# Reading the interface of a minibinder for interleukin-36 beta

The surface that the binder covered on interleukin-36 beta (isoform 2, from Eutheria) was made of strands and neighbouring loops, with hydrophobic side chains lying among polar and charged ones. The binder was a 92-residue miniprotein.

Target sequence: MNPQREAAPKSYAIRDSRQMVWVLSGNSLIAAPLSRSIKPVTLHLIACRDTEFSDKEKGNMVYLGIKGKDLCLFCAEIQGKPTLQLKEKNIMDLYVEKKAQKPFLFFHNKEGSTSVFQSVSYPGWFIATSTTSGQPIFLTKERGITNNTNFYLDSVE

Starting binder sequence: GLSPELRESARSLLAIAREAAQSPEEFLQNYDPIMSGIFVLALKVEDFEFHDRLVELRRRAQEAADRLRAGGSADPYYRFQREFIEALERAL

A model of the two together, with the target as the first chain:
Amino acid sequence: MNPQREAAPKSYAIRDSRQMVWVLSGNSLIAAPLSRSIKPVTLHLIACRDTEFSDKEKGNMVYLGIKGKDLCLFCAEIQGKPTLQLKEKNIMDLYVEKKAQKPFLFFHNKEGSTSVFQSVSYPGWFIATSTTSGQPIFLTKERGITNNTNFYLDSVE
Amino acid sequence: GLSPELRESARSLLAIAREAAQSPEEFLQNYDPIMSGIFVLALKVEDFEFHDRLVELRRRAQEAADRLRAGGSADPYYRFQREFIEALERAL
């Protein structure tokens, strides 16, 4: 470990409990089974240093990005509904900002060996995958049987 | 052949299969690390046949775990373990 490299995002492979991986398709992320024709994203994760929106019971605040792209996960309303989007943004630019950029923030909490991501802008709304392959990854307030909100993150350095 | 890094990863998985997941109960206790190990290896392996084998092994592991959790037969688990060990040994 080089002590002069203090801040870099952690890199993870990500999958849900049905073994779906995240895939960049156009301007959105979709969930699909792993196969040779699929190029799963590597997720970048870095902690937010500003504590303005902290909530210890909901987990640590993080920014989420796509390795190799200047794209970050972002939450905003479309027609009154909280919606997961991808915005052109360098994750390190978010990290170095003095003030937290709330629409880019997620609470990262652990549930057993899995990670759960809740929108800081829209409490109660979680990143989820559908049980149907090839569907966009989305935000939901209904955690459970039809929406998978629990993800395995595996370090891939 | 596998790169030295991937050989080490495969060797570690083989040790788990032989030493820490020798029964259906131990398999379930170690299910998450096993699935993660196979998944990460599959992402890095360049050999198409080994990659496809790893993807299939993950599917079979999930089936075996589902059957065990439902109180069903351990036969899918024993089949998975045999094939898992065999695949890793052939790659090493």

All structures and binding outcomes here were computed, and none was measured by experiment.

From binder helix 2, D32 hydrogen-bonded to target S113 and Y152, and S36 to target R15 and D154. Binder F39 lay against target A13, R15, V21 and L34, while M35, V40 and L43 touched target Q19, D154 and P40, respectively. Helix 3 reached target S17, Q19, L34 and R36, forming a salt bridge to R36 through binder D52.

Each variant was built on, and compared with, the best design so far, called the template. All substitutions were in the binder.

## 1. F39M/Q62M

The F39M/Q62M variant's predicted affinity for the target decreased. In the template, F39 on helix 2 had covered target A13, R15, V21 and L34, and Q62 on helix 3 had hydrogen-bonded to the backbone of target S17. The variant could not be placed reliably on the target, so its contacts were unknown. Methionine lacks both the flat ring of phenylalanine and the hydrogen-bond donor of glutamine, and either loss could have mattered.

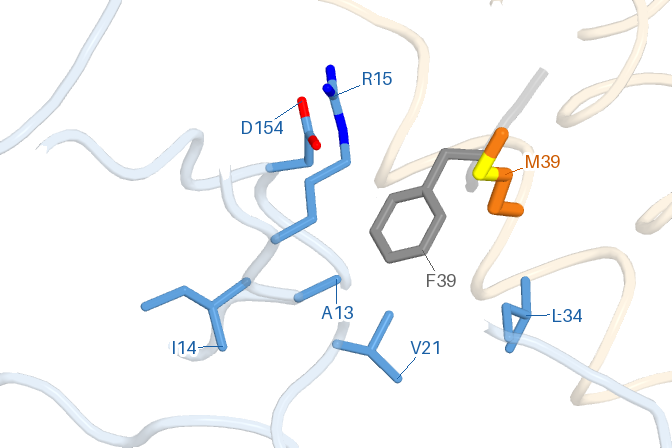
F39M laid onto the template's pose near target A13, R15, V21 and L34, with the old side chain gray, the new one orange and target residues blue. Each close-up shows one of several predicted models, with close polar atoms joined by dashes; the description keeps to bonds found in a majority of the models.

## 2. F39Y

In predicted binding, the F39Y variant was impaired. It kept the aromatic ring and added only a hydroxyl, yet it gave no dependable bound structure. Because the phenylalanine had rested on largely nonpolar groups, including target A13, V21 and L34, the hydroxyl may have lacked room or a hydrogen-bonding partner.

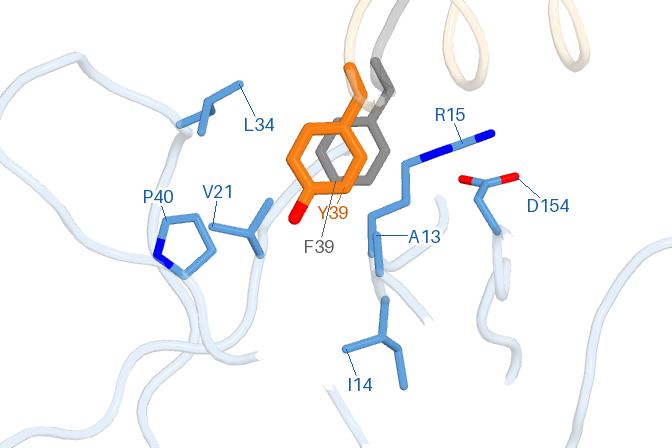
F39Y beside target A13, I14, R15, V21 and L34.

## 3. M35Q

Set against the template, M35Q was predicted to outperform it by a wide margin. On helix 2, both the methionine and the glutamine lay against target Q19, so the contact changes appeared elsewhere. Binder D32 gained a backbone hydrogen bond with target R15, and F39 extended its packing to target I14. Binder R58 traded its hydrogen bond with the side chain of target Q19 for one with the backbone, and no longer sat close to the like charge of R15.

An amide plausibly suited this polar neighbourhood better than methionine and let the helices settle differently. M35Q was carried forward.

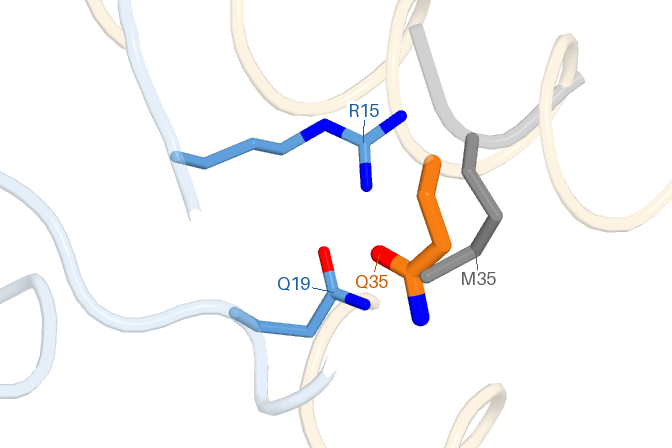
M35Q beside target R15 and Q19.

## 4. R59Y

The predicted outcome for R59Y, with the template as the point of comparison, was a gain. The arginine on helix 3 had made no lasting contact with the target, whereas the tyrosine packed against target Q19. Binder Q62 also gained a hydrogen bond to Q19, and D52 gained packing against target R36.

The improvement came even though D32 lost its backbone hydrogen bond and R58 moved back near target R15. A ring offers a broad face for a glutamine to rest on, which may explain the benefit. R59Y joined M35Q in the template.

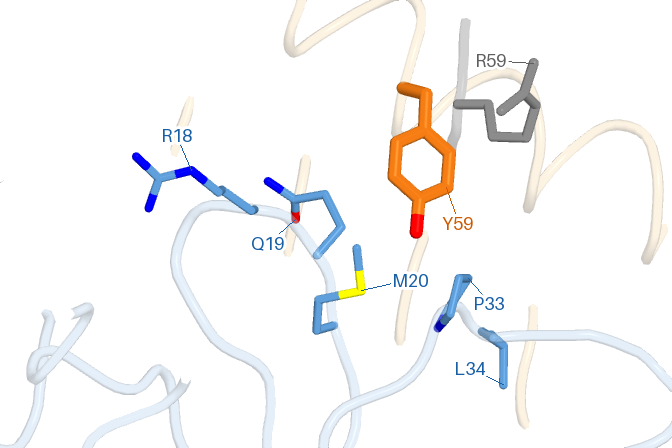
R59Y beside target R18, Q19, M20, P33 and L34.

## 5. F39S

The F39S variant's computed affinity fell sharply. By then binder F39 was touching target A13, I14, R15, V21 and L34, and with serine in its place no credible complex emerged. So small and polar a side chain would probably have left that patch uncovered.

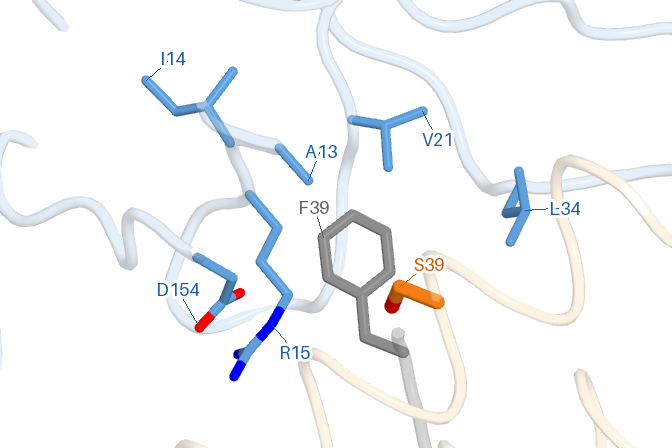
F39S beside target A13, I14, R15, V21 and L34.

## 6. V40A/Y59S

The V40A/Y59S variant was severely impaired in modelled binding. Binder V40 on helix 2 had leaned on target D154, and Y59 on helix 3 on target Q19. The variant's position on the target was uncertain. Both substitutions shortened a side chain used for packing, but their effects could not be separated.

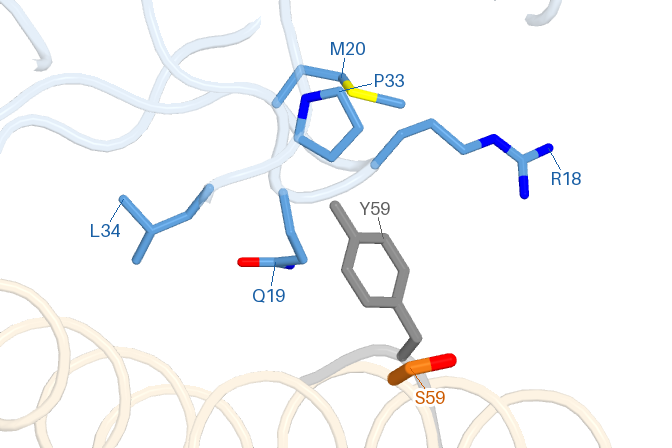
Y59S beside target R18, Q19, M20, P33 and L34.

## 7. Y59F

Y59F was predicted to underperform the template. The tyrosine had packed against target Q19, but the phenylalanine kept no consistent contact with the target. A ring alone was therefore not enough. The hydroxyl may have helped hold the side chain against this polar surface, although no hydrogen bond from it was identified.

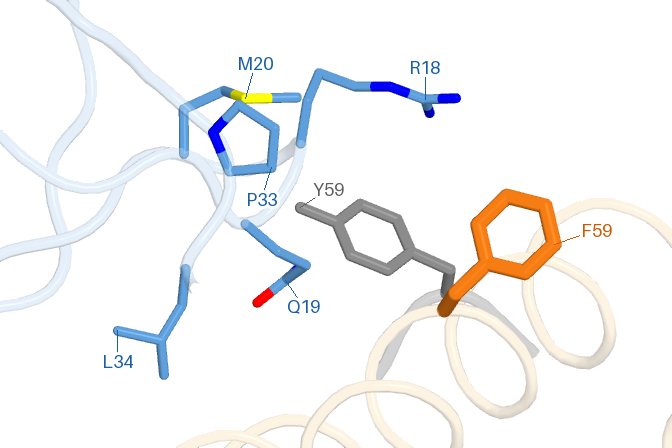
Y59F beside target R18, Q19, M20, P33 and L34.

## 8. D32R

Relative to the template, the computed outcome for D32R was a large loss. The aspartate on helix 2 had hydrogen-bonded to target S113 and Y152 and packed against Y152. With arginine, no trustworthy binding arrangement was found. A short carboxylate accepts hydrogen bonds well from hydroxyl groups. Arginine is a long, positive donor, which probably could not preserve those bonds and may also have been repelled by target R15.

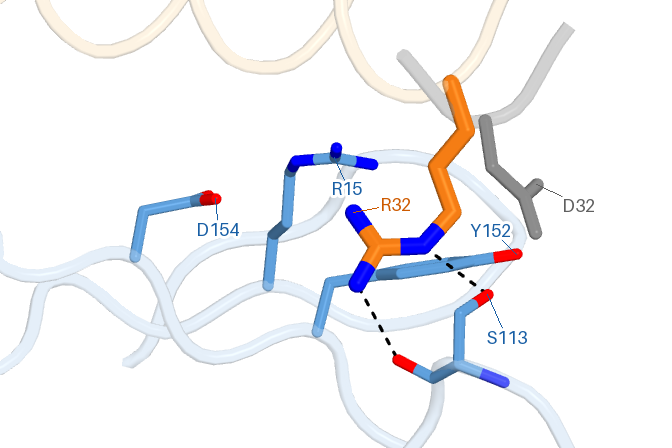
D32R beside target R15, S113, Y152 and D154.

## 9. F39Y

Predicted affinity decreased steeply when F39Y was tried on the template carrying M35Q/R59Y. The phenylalanine's contacts now included target I14, and the tyrosine variant again could not be docked with confidence. Two backgrounds thus supported the inference that this patch accommodated a hydroxyl poorly.

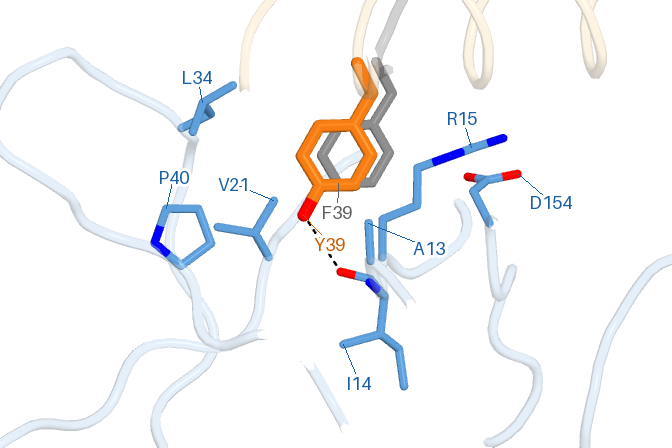
F39Y beside target A13, I14, R15, V21, L34 and P40.

## 10. F39V

In predicted binding, the F39V variant was greatly impaired, and its bound structure remained unresolved. Valine is hydrophobic, but short and branched close to the backbone, so it probably could not span the target surface from A13 to L34 as the ring had. Alongside the serine and tyrosine variants, this suggested that size, shape and nonpolar character all mattered.

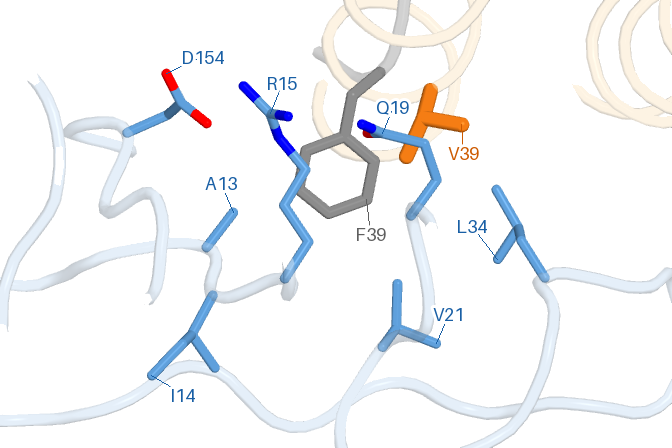
F39V beside target A13, I14, R15, V21 and L34.

## 11. S36H/L43Y

S36H/L43Y was predicted to fall far short of the template. On helix 2, S36 had hydrogen-bonded to target R15 and D154, and L43 had packed against target L34 and P40. The variant had no reliable placement. Histidine may have been too bulky to reproduce the serine's bonds, or tyrosine may have crowded the leucine's nonpolar site, but neither was tested alone.

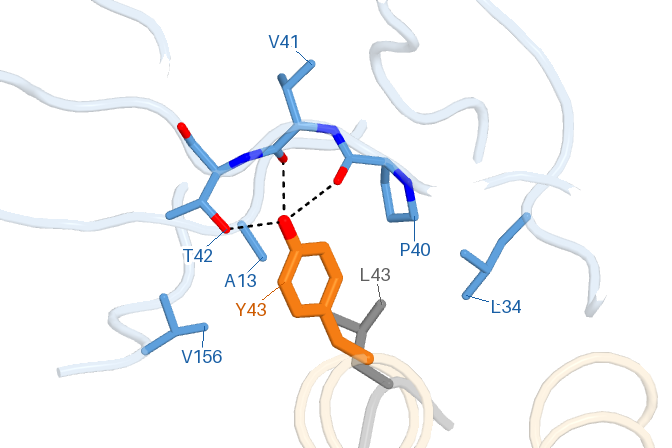
L43Y beside target A13, L34, P40, V41 and T42.

## 12. F39H/L43Y

Compared with the template, F39H/L43Y brought a large predicted loss. Binder F39 and L43, one helical turn apart, had shared target L34 and together covered a patch running from A13 to P40. No convincing complex was obtained after their replacement. Both new side chains brought polar atoms to a hydrophobic contact, a plausible cause, though the share of each was unknown.

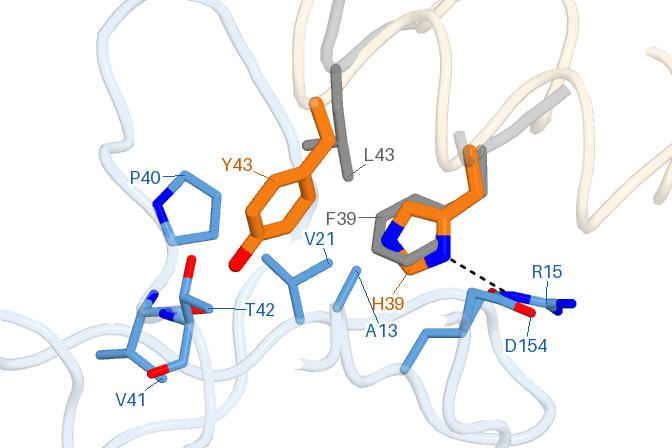
F39H/L43Y beside target A13, R15, V21, P40 and T42.

## 13. Q35R

The Q35R variant's expected affinity dropped markedly. Binder Q35 had rested against target Q19, while the arginine variant's contacts could not be established. A longer, positive side chain may have been unwelcome so near target R15. Of the three residues tried here, the neutral amide fared best, so polarity alone did not explain its advantage over methionine.

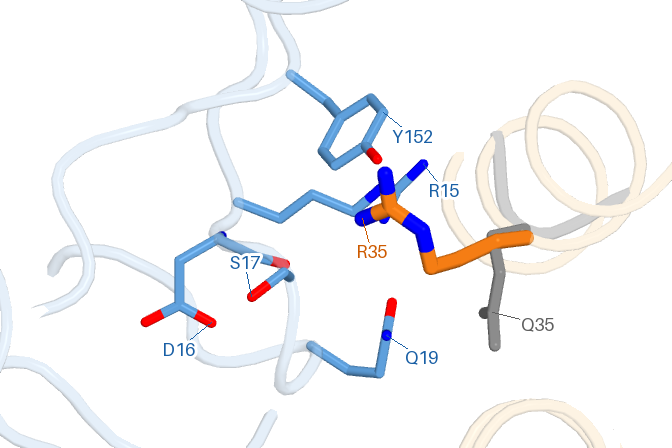
Q35R laid onto the template's pose near target R15, D16, S17, Q19 and Y152.

## 14. F48L/R58S

The F48L/R58S variant was improved in modelled binding. On helix 3, L48 packed against target R36 just as the phenylalanine had. R58 had touched target Q19 and L34 and hydrogen-bonded to the Q19 backbone, but it had also sat close to positively charged target R15. The serine only grazed Q19. Binder D52 lost its packing against R36, though the salt bridge remained.

Relief of charge repulsion may have outweighed the lost contacts, but F48L could also have contributed. Both substitutions entered the template.

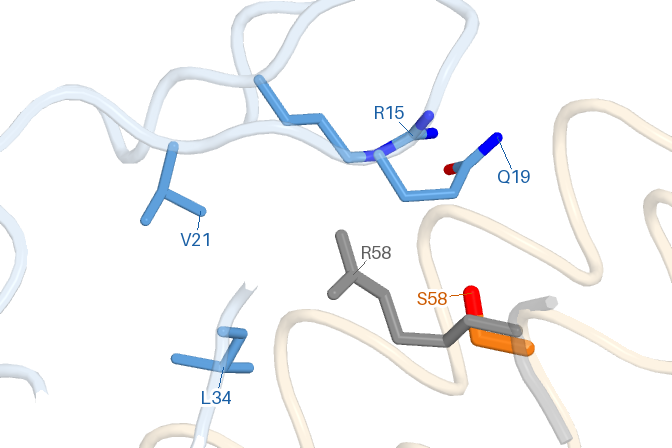
R58S beside target R15, Q19, V21 and L34.

## 15. Q62S

Against the template, Q62S was predicted to perform worse. The glutamine on helix 3 had packed against target R18 and hydrogen-bonded to target Q19, whereas the serine made only marginal contact with Q19. A salt bridge between binder D66 and target R18 also disappeared. Serine was probably too short to hold this part of the helix against the target.

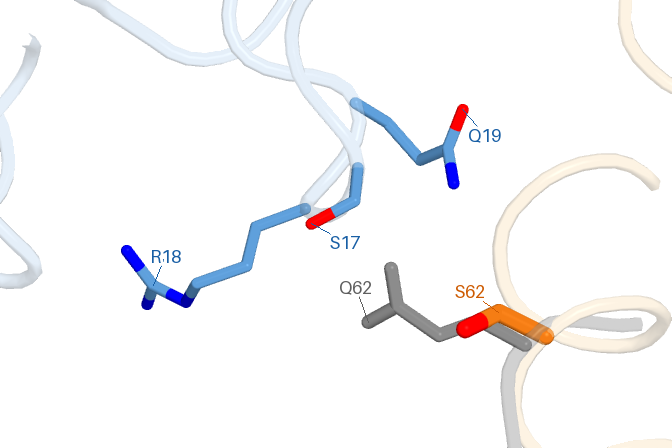
Q62S beside target S17, R18 and Q19.

## What the predictions favored on this target

The best design overall was variant 14, carrying M35Q/F48L/R58S/R59Y. It was predicted to bind far better than the starting design, and its interface was modelled with confidence.

Final binder sequence: GLSPELRESARSLLAIAREAAQSPEEFLQNYDPIQSGIFVLALKVEDLEFHDRLVELSYRAQEAADRLRAGGSADPYYRFQREFIEALERAL

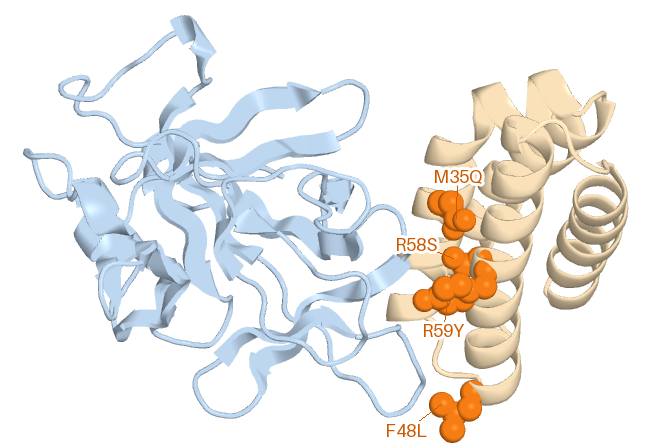
The final complex, with the target pale blue, the binder pale orange and the side chains that differ from the start as orange spheres.

On helix 2, the predictions favored phenylalanine at binder position 39, covering target A13, I14, R15, V21 and L34, and aspartate at 32, bonding to target S113 and Y152. Neutral glutamine was preferred at 35, although it made no definite target contact in the final model. Small, polar S36 and aliphatic V40 and L43 completed this face, but were changed only in pairs of substitutions, so their individual requirements were less certain.

On helix 3, the predictions favored tyrosine at 59 and glutamine at 62, engaging target Q19 and, through Q62, R18. Leucine at 48 and serine at 58 were favored as a pair. Binder D52 and D66 formed salt bridges with target R36 and R18, H51 touched target S35 and R36, and V55 touched target L34, though none of these four positions was varied.

The predictions argued against shrinking F39 or adding polar groups to it, removing the hydroxyl of Y59, shortening Q62, and placing arginine near target R15, most clearly at binder positions 32 and 35.